User: A tyrosine on a target helix offers a binder both an aromatic ring to lean against and a hydroxyl for hydrogen bonding. It belongs to a HigA family addiction module antidote protein from Pseudidiomarina, possibly just one domain of it, and the binder is a nanobody.

Target: MTKQFKPTIKRRIRHPGEIFKQQFIVRYNLKIQDAANKLHINRVQLSRFLNGHDAVTVTLARKLEVATNVSAEYWLNRQARFNLHEAQRQQHEVQAESLFG

Starting nanobody: QVQLQESGGGLVQAGGSLRLSCAAAGRIDSSYTMGWFRQAPGKEREFVGTMKWKDGSTYYADSVKGRFIISRDNAKNTVYLQMNSLKPEDTAVYYCAALRFDLDRDILEDYWGQGTQVTVSS

Computed backbone of the complex, before any changes:
């Protein structure tokens, strides 16, 4: 069985927990308890992360790197990207002025 | 764009050994994890073991730990699955996979071989 290249599709900015859920948990039909055991975190912590309720921490990002072979920097970067996107989507206005006049 | 070809399957008696090979065509670099999976008739495909290309570190399913060993030959771009102390429940089609997470698309790309049959008789 050979995986076919698929065209890039437009995707909304996702919480890193959703990415992990879709690409690892759902993709490979992993049980949440088994994944929590392998990450050495409790099931509640993992569930909150998967549902976008908790941000990825440095510690969790390092655990995800071991478990997925995807760098800790990637997971932290996706959290930052998600946070910035959410601020834009909610039309949060930023109060700041140019340093140069 | 990685093409994989398994070989080495066959019929073996319980307690015996067999070595599967997975020859890769295409570029394999440190971003890849190579894996072995298997599927018995009427069952879902299950994880057997993986090896990170970066450092050769391995990880195994509990059902095969201690009996199966993944190794590689970088010069031949080939991954091996040494299966020892085989049991009838190891009977399955064995698949080699190359896994790479696409950091730009947030998608786990997987490339699969066609599979090789392993049958363990009582």

How do they meet?

Advisor: That tyrosine is the target's Tyr28, with numbering sequential along each chain rather than by an antibody scheme. All structures and outcomes here come from computation, with nothing measured at the bench.

The nanobody's CDR3 loop makes most of the contacts. Its Phe101 rests among the target's Ile19, Gln23, Phe24, Val70 and Tyr74, and its Leu108 lies against Phe24 and Tyr28. Binder Asp106 and Asp110 pair with target arginines, while CDR1 and CDR2 reach the target's Asn69, Val66 and Lys38. Each variant is compared with the parent sequence, the best design up to that point.

User: What does Arg105Leu do in CDR3?

Advisor: It brings a large predicted loss. The arginine only brushes the target's Arg11 and Arg14, yet with leucine the binder cannot be placed with confidence. Such light contacts don't explain the size of the effect.

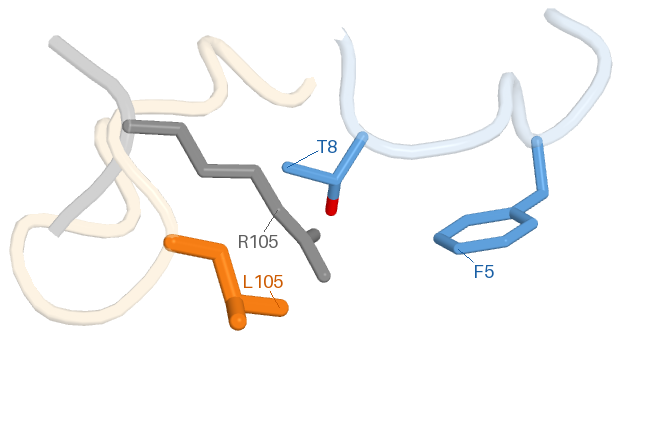
Arg105Leu, laid onto the parent's pose near target Phe5 and Thr8, with the old side chain gray, the new one orange and target residues blue. The close-ups each come from a single predicted structure, whose polar contacts are dashed; the description keeps to bonds found in a majority of the models.

User: And Lys52Arg, in CDR2?

Advisor: The prediction is essentially unchanged. Both long, basic side chains hydrogen-bond to the backbone of target Val66 and lie against Asn69, so arginine seems to do the same job. Lysine stays.

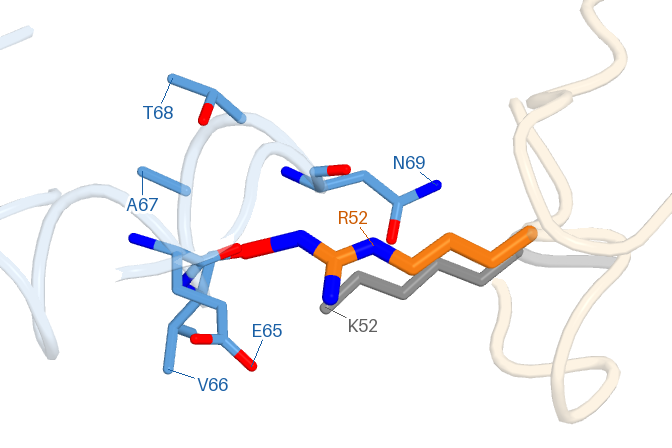
Lys52Arg beside target Glu65, Val66 and Asn69.

User: What about Glu109Gln?

Advisor: Predicted binding holds level. Neither residue keeps a lasting contact with the target from this CDR3 position, so there is no evident pairing for the lost charge to disturb.

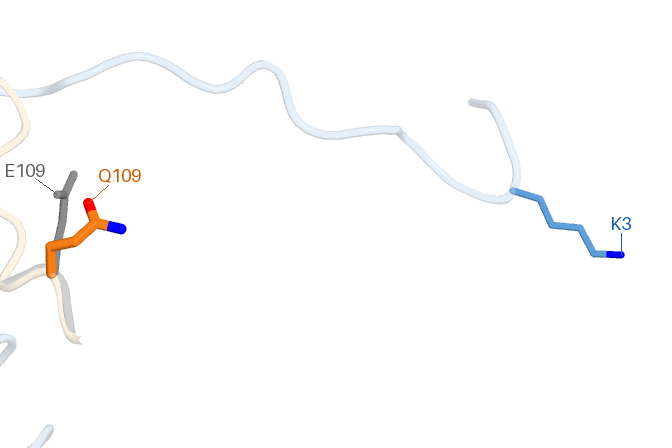
Glu109Gln with target Lys3.

User: How does Tyr59Ser fare?

Advisor: It gives a predicted gain and becomes the parent sequence. In CDR2, the tyrosine leans against the target's Lys38, whereas serine forms a hydrogen bond with it. Binder Leu99 also comes to rest on target Tyr28. A small polar group may suit that lysine better than a bulky ring and let the nanobody settle differently.

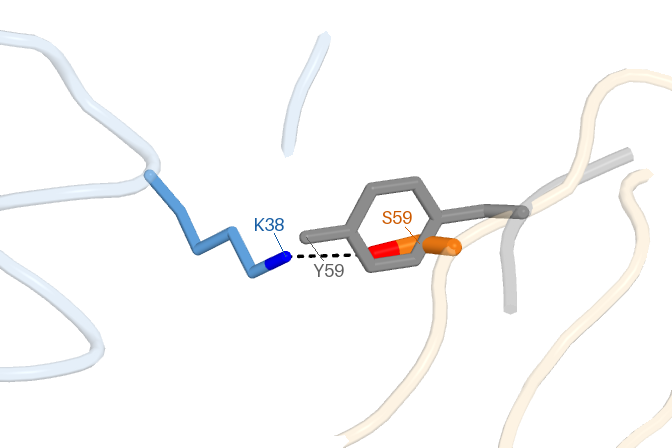
Tyr59Ser beside target Lys38.

User: What happens with Tyr111Ser?

Advisor: No real change is predicted. This CDR3 position has no persistent partner on the target before or after, so its ring appears to add little to the interface.

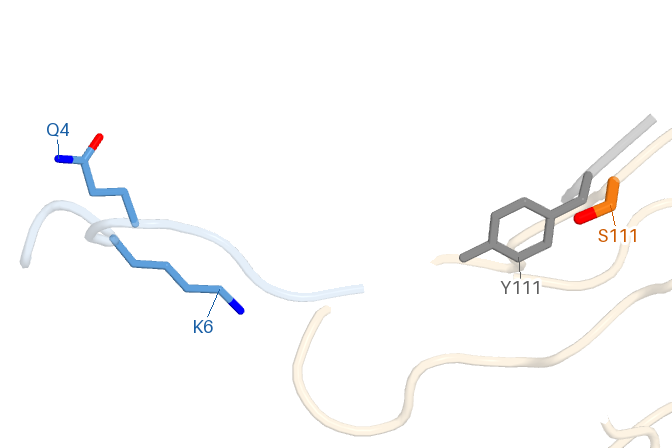
Tyr111Ser with target Gln4 and Lys6.

User: Back in CDR2, what does Lys52Asn do?

Advisor: It comes out about even in the prediction. The shorter asparagine gives up the hydrogen bond to the target's Val66 backbone and only grazes Asn69. Since lysine, arginine and asparagine fare alike, that bond seems dispensable.

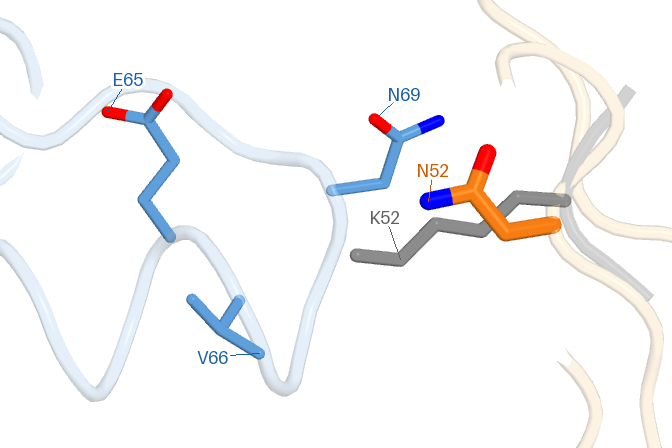
Lys52Asn near target Glu65, Val66 and Asn69.

User: And Leu99Thr, in CDR3?

Advisor: The result is a predicted loss. Leucine lies against the ring of target Tyr28, which the smaller, more polar threonine hardly reaches, and binder Phe101 loses touch with target Ile19. Binder Thr33 gains a hydrogen bond to Asn69, and binder Asp106 a salt bridge to Arg14, but these apparently cannot make up for the thinner hydrophobic contact. Leucine stays.

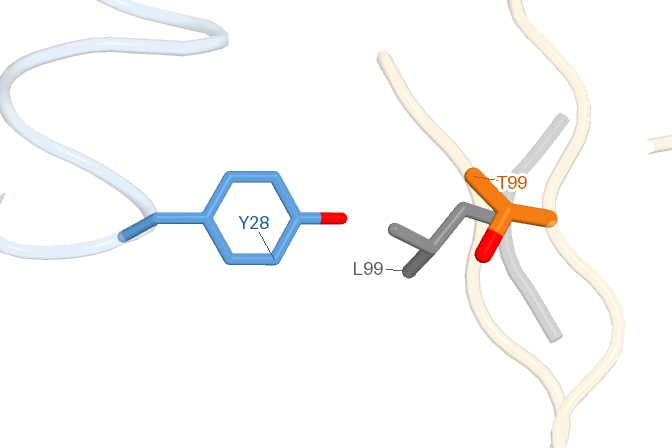
Leu99Thr beside target Tyr28.

User: What does Ser31Thr do in CDR1?

Advisor: It makes no appreciable difference to the prediction. Either small hydroxyl side chain just skims the target's Asn69. A salt bridge appears between binder Asp106 and target Arg14, without evident benefit.

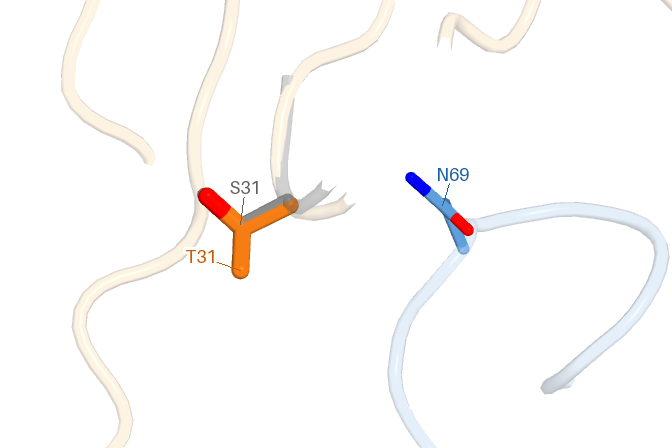
Ser31Thr near target Asn69.

User: How about Asp106Gly?

Advisor: A large predicted loss follows. The CDR3 aspartate forms a salt bridge with target Arg78, hydrogen-bonds to Tyr74 and nestles against Ile19. Glycine has no side chain for any of this, and binder Leu103 also loses its backbone hydrogen bond to Arg78. The backbones of binder Gly106 and Arg105 bond to target Arg14 instead, seemingly a poor substitute. Glycine's flexibility may loosen the loop as well.

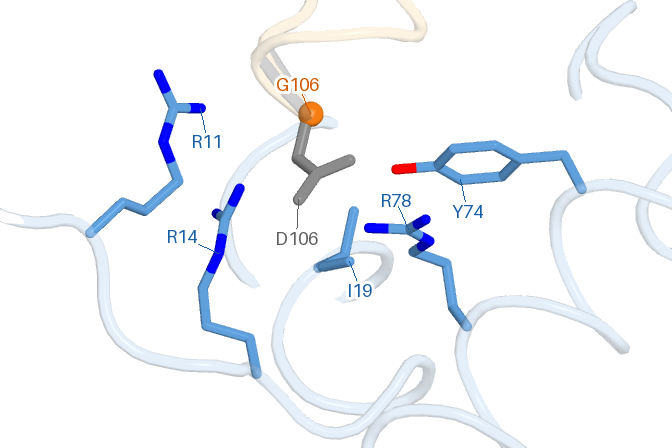
Asp106Gly among target Arg14, Ile19, Tyr74 and Arg78.

User: What comes of Leu108Tyr?

Advisor: This one is a predicted loss. Tyrosine keeps leucine's backbone hydrogen bonds to target Gln23 and Arg27 and its contacts with Phe24 and Tyr28, and also presses against Gln23 and Arg27. But binder Phe101 parts from target Ile19. The rigid ring may crowd its CDR3 neighbor, so touching more of the target need not mean fitting better.

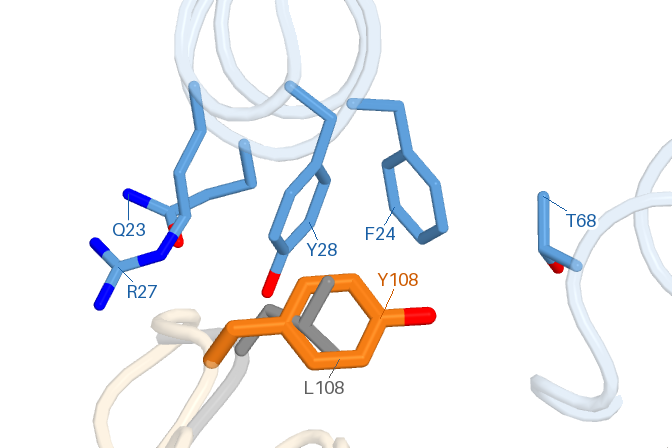
Leu108Tyr among target Gln23, Phe24, Arg27 and Tyr28.

User: And Tyr111Leu?

Advisor: The predicted effect is negligible. Leucine, like tyrosine and serine, finds no regular contact with the target, which suggests a tolerant position.

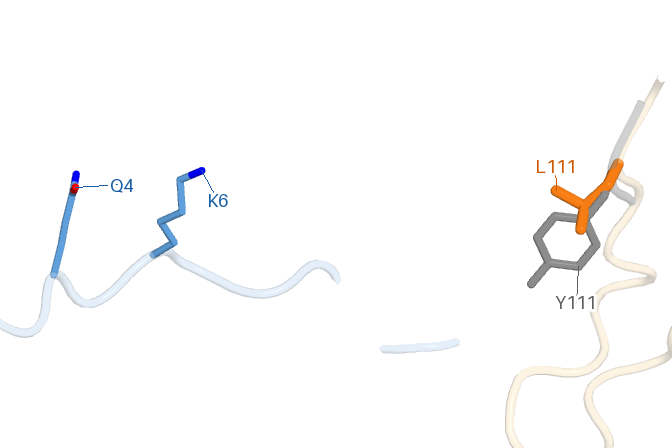
Tyr111Leu with target Gln4 and Lys6.

User: What does Leu99Ile do?

Advisor: It roughly matches the parent sequence in the prediction, and leucine is kept. Isoleucine preserves the contact with target Tyr28. It branches near the backbone as threonine does, so threonine's loss more likely reflects size or polarity than branching.

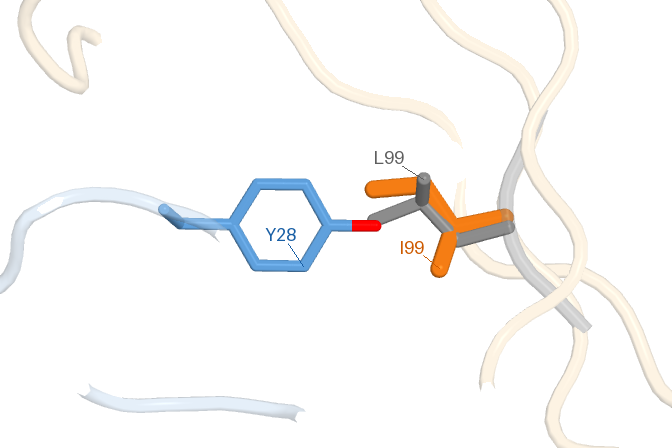
Leu99Ile beside target Tyr28.

User: How does Ser31Arg turn out?

Advisor: Predicted binding stays where it is. Despite its length and charge, arginine has only the same glancing contact with target Asn69, so this spot seems to lie at the fringe of the interface.

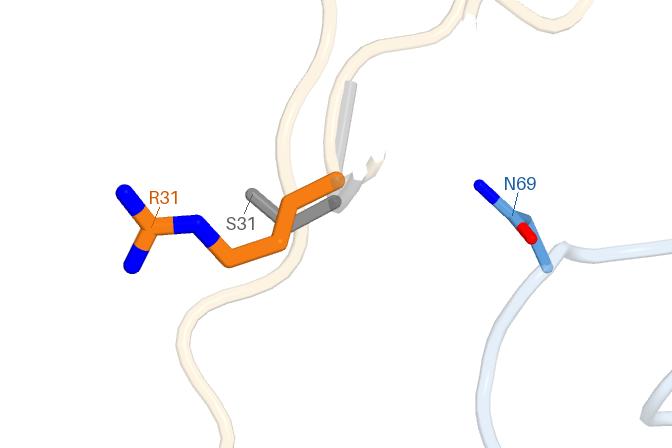
Ser31Arg near target Asn69.

User: And next door in CDR1, Tyr32Arg?

Advisor: The prediction hardly moves. Both residues make only faint contact with target Asn69. Binder Thr33 picks up a hydrogen bond to that asparagine, with no apparent advantage.

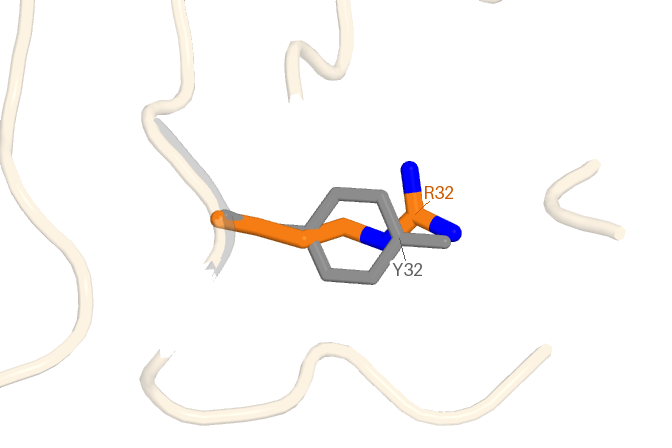
Tyr32Arg, with no target residue near enough to be drawn.

User: What about Leu103Pro, in CDR3?

Advisor: It earns a predicted gain and joins Ser59 in the parent sequence. Proline, like leucine, sits against target Tyr74 and makes a backbone hydrogen bond to Arg78, so the contacts don't account for the difference. Its ring restricts the backbone and may hold the loop in a shape suited to the target.

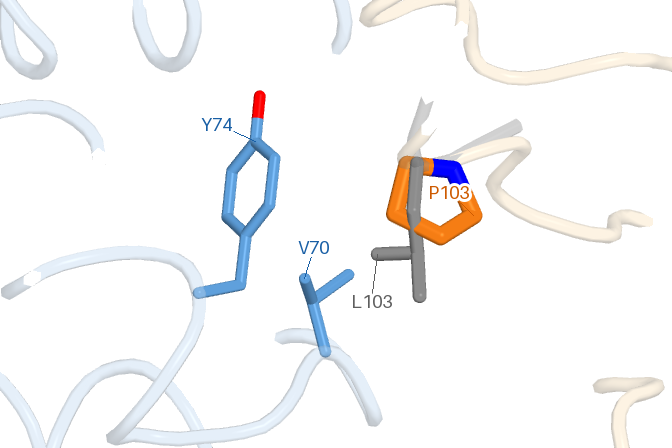
Leu103Pro beside target Val70 and Tyr74.

User: What happens with Leu108Trp?

Advisor: The predicted loss is large. Tryptophan gives up leucine's backbone hydrogen bonds to target Gln23 and Arg27, along with the Tyr28 contact, and lies against Ile19, Gln23, Phe24 and Val70. Binder Phe101 loses the first three of those partners. The big ring appears to take over Phe101's place, a more severe form of the crowding suspected with tyrosine.

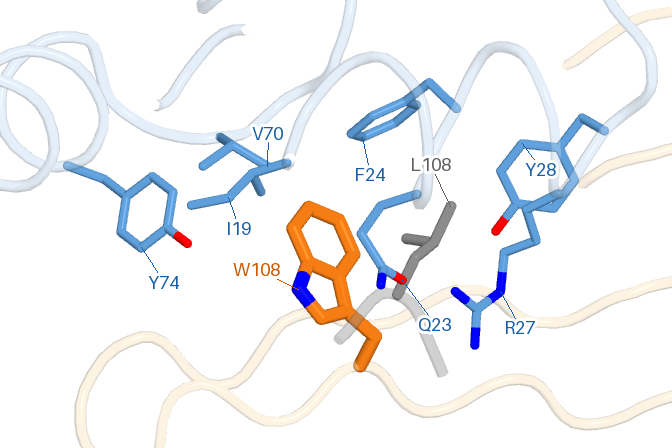
Leu108Trp among target Ile19, Gln23, Phe24, Tyr28 and Val70.

User: And Asp106Pro?

Advisor: It causes a large predicted loss. In this parent sequence the aspartate forms salt bridges with target Arg14, Arg78 and Arg81 and a hydrogen bond with Tyr74. Proline merely rests against Ile19 and Tyr74. The nanobody shifts, losing its backbone bonds from Pro103 to Arg78 and from Leu108 to Gln23, and the contact between its Lys52 and Asn69. With both flexible glycine and rigid proline faring poorly, the missing carboxylate is the likeliest common cause.

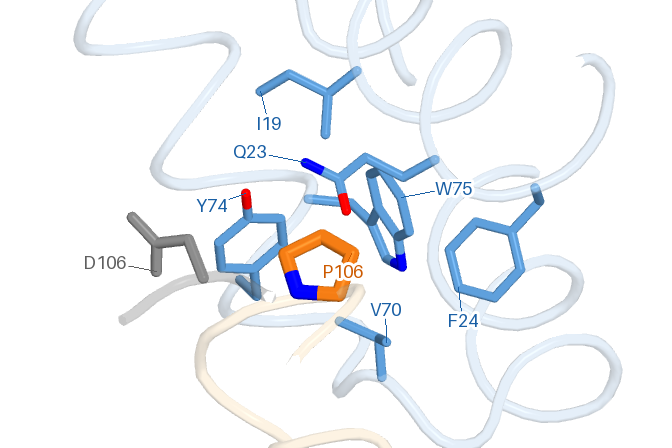
Asp106Pro, with the old binder laid onto the new pose, near target Ile19, Phe24, Tyr74 and Trp75.

User: How does Leu108Met fare?

Advisor: There is a predicted gain, and methionine enters the parent sequence. It keeps the backbone hydrogen bonds to target Gln23 and Arg27 and the contacts with Phe24 and Tyr28. Its side chain now lies along Arg27 instead of Gln23, which binder Ile107 takes up. Slender and flexible, methionine probably fills this space without disturbing binder Phe101 as the rings do.

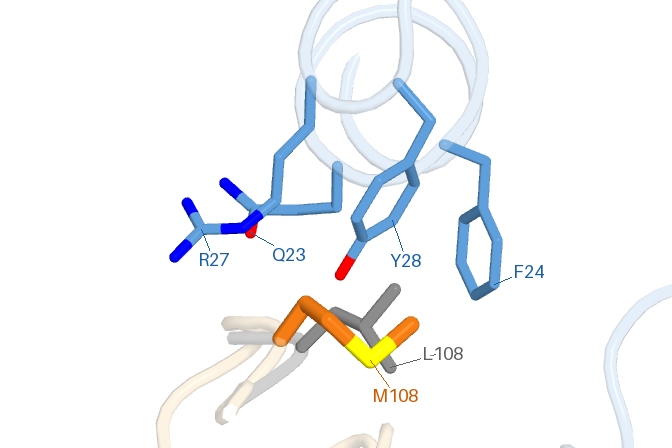
Leu108Met among target Gln23, Phe24, Arg27 and Tyr28.

User: What does Arg105Gln do?

Advisor: No meaningful change is predicted, so arginine remains. Both side chains only brush target Arg14. The positive charge therefore seems unnecessary, and the loss with leucine may reflect a preference for a polar residue, although the two replacements come from different parent sequences.

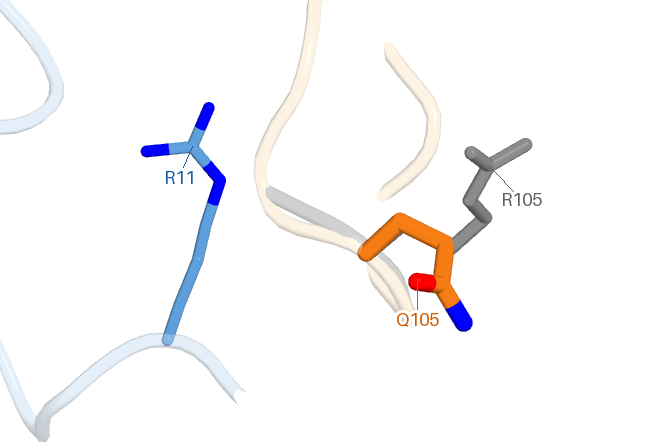
Arg105Gln with target Arg11.

User: Which design comes out best overall?

Advisor: The one carrying Tyr59Ser + Leu103Pro + Leu108Met. It shows a large predicted gain over the start, with a confidently modelled interface.

Final nanobody: QVQLQESGGGLVQAGGSLRLSCAAAGRIDSSYTMGWFRQAPGKEREFVGTMKWKDGSTSYADSVKGRFIISRDNAKNTVYLQMNSLKPEDTAVYYCAALRFDPDRDIMEDYWGQGTQVTVSS

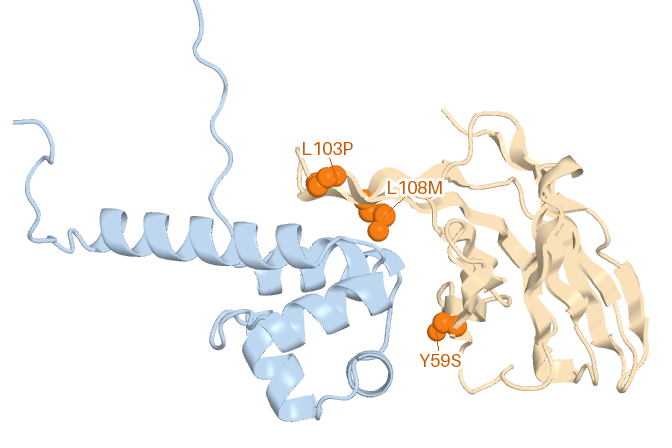
The final complex, with the target pale blue, the binder pale orange and the side chains that differ from the start as orange spheres.

User: So what does this target want from a binder?

Advisor: The predictions favor a CDR3 that covers the target's hydrophobic patch and pairs with the arginines around it. Binder Phe101 sits among Ile19, Gln23, Phe24, Val70 and Tyr74. It is never replaced here, but several predicted losses coincide with its contacts eroding. Beside it, position 108 favors flexible methionine over leucine, and position 99 favors leucine or isoleucine against target Tyr28. The framework's Phe37 and Trp112 also touch that tyrosine.

On the polar side, the predictions favor keeping binder Asp106 to engage target Arg78 and Tyr74. Binder Asp110 bonds similarly to Arg27 and Tyr28, though its contribution is untested. Proline suits binder position 103, a small hydrogen-bonding serine suits 59 opposite target Lys38, and 105 seems to prefer a polar side chain.

Binder positions 31, 32, 52, 109 and 111 tolerate the replacements tried, without predicted benefit. What the predictions argue against is an aromatic ring at 108, a small polar residue at 99, leucine at 105 and giving up the aspartate at 106.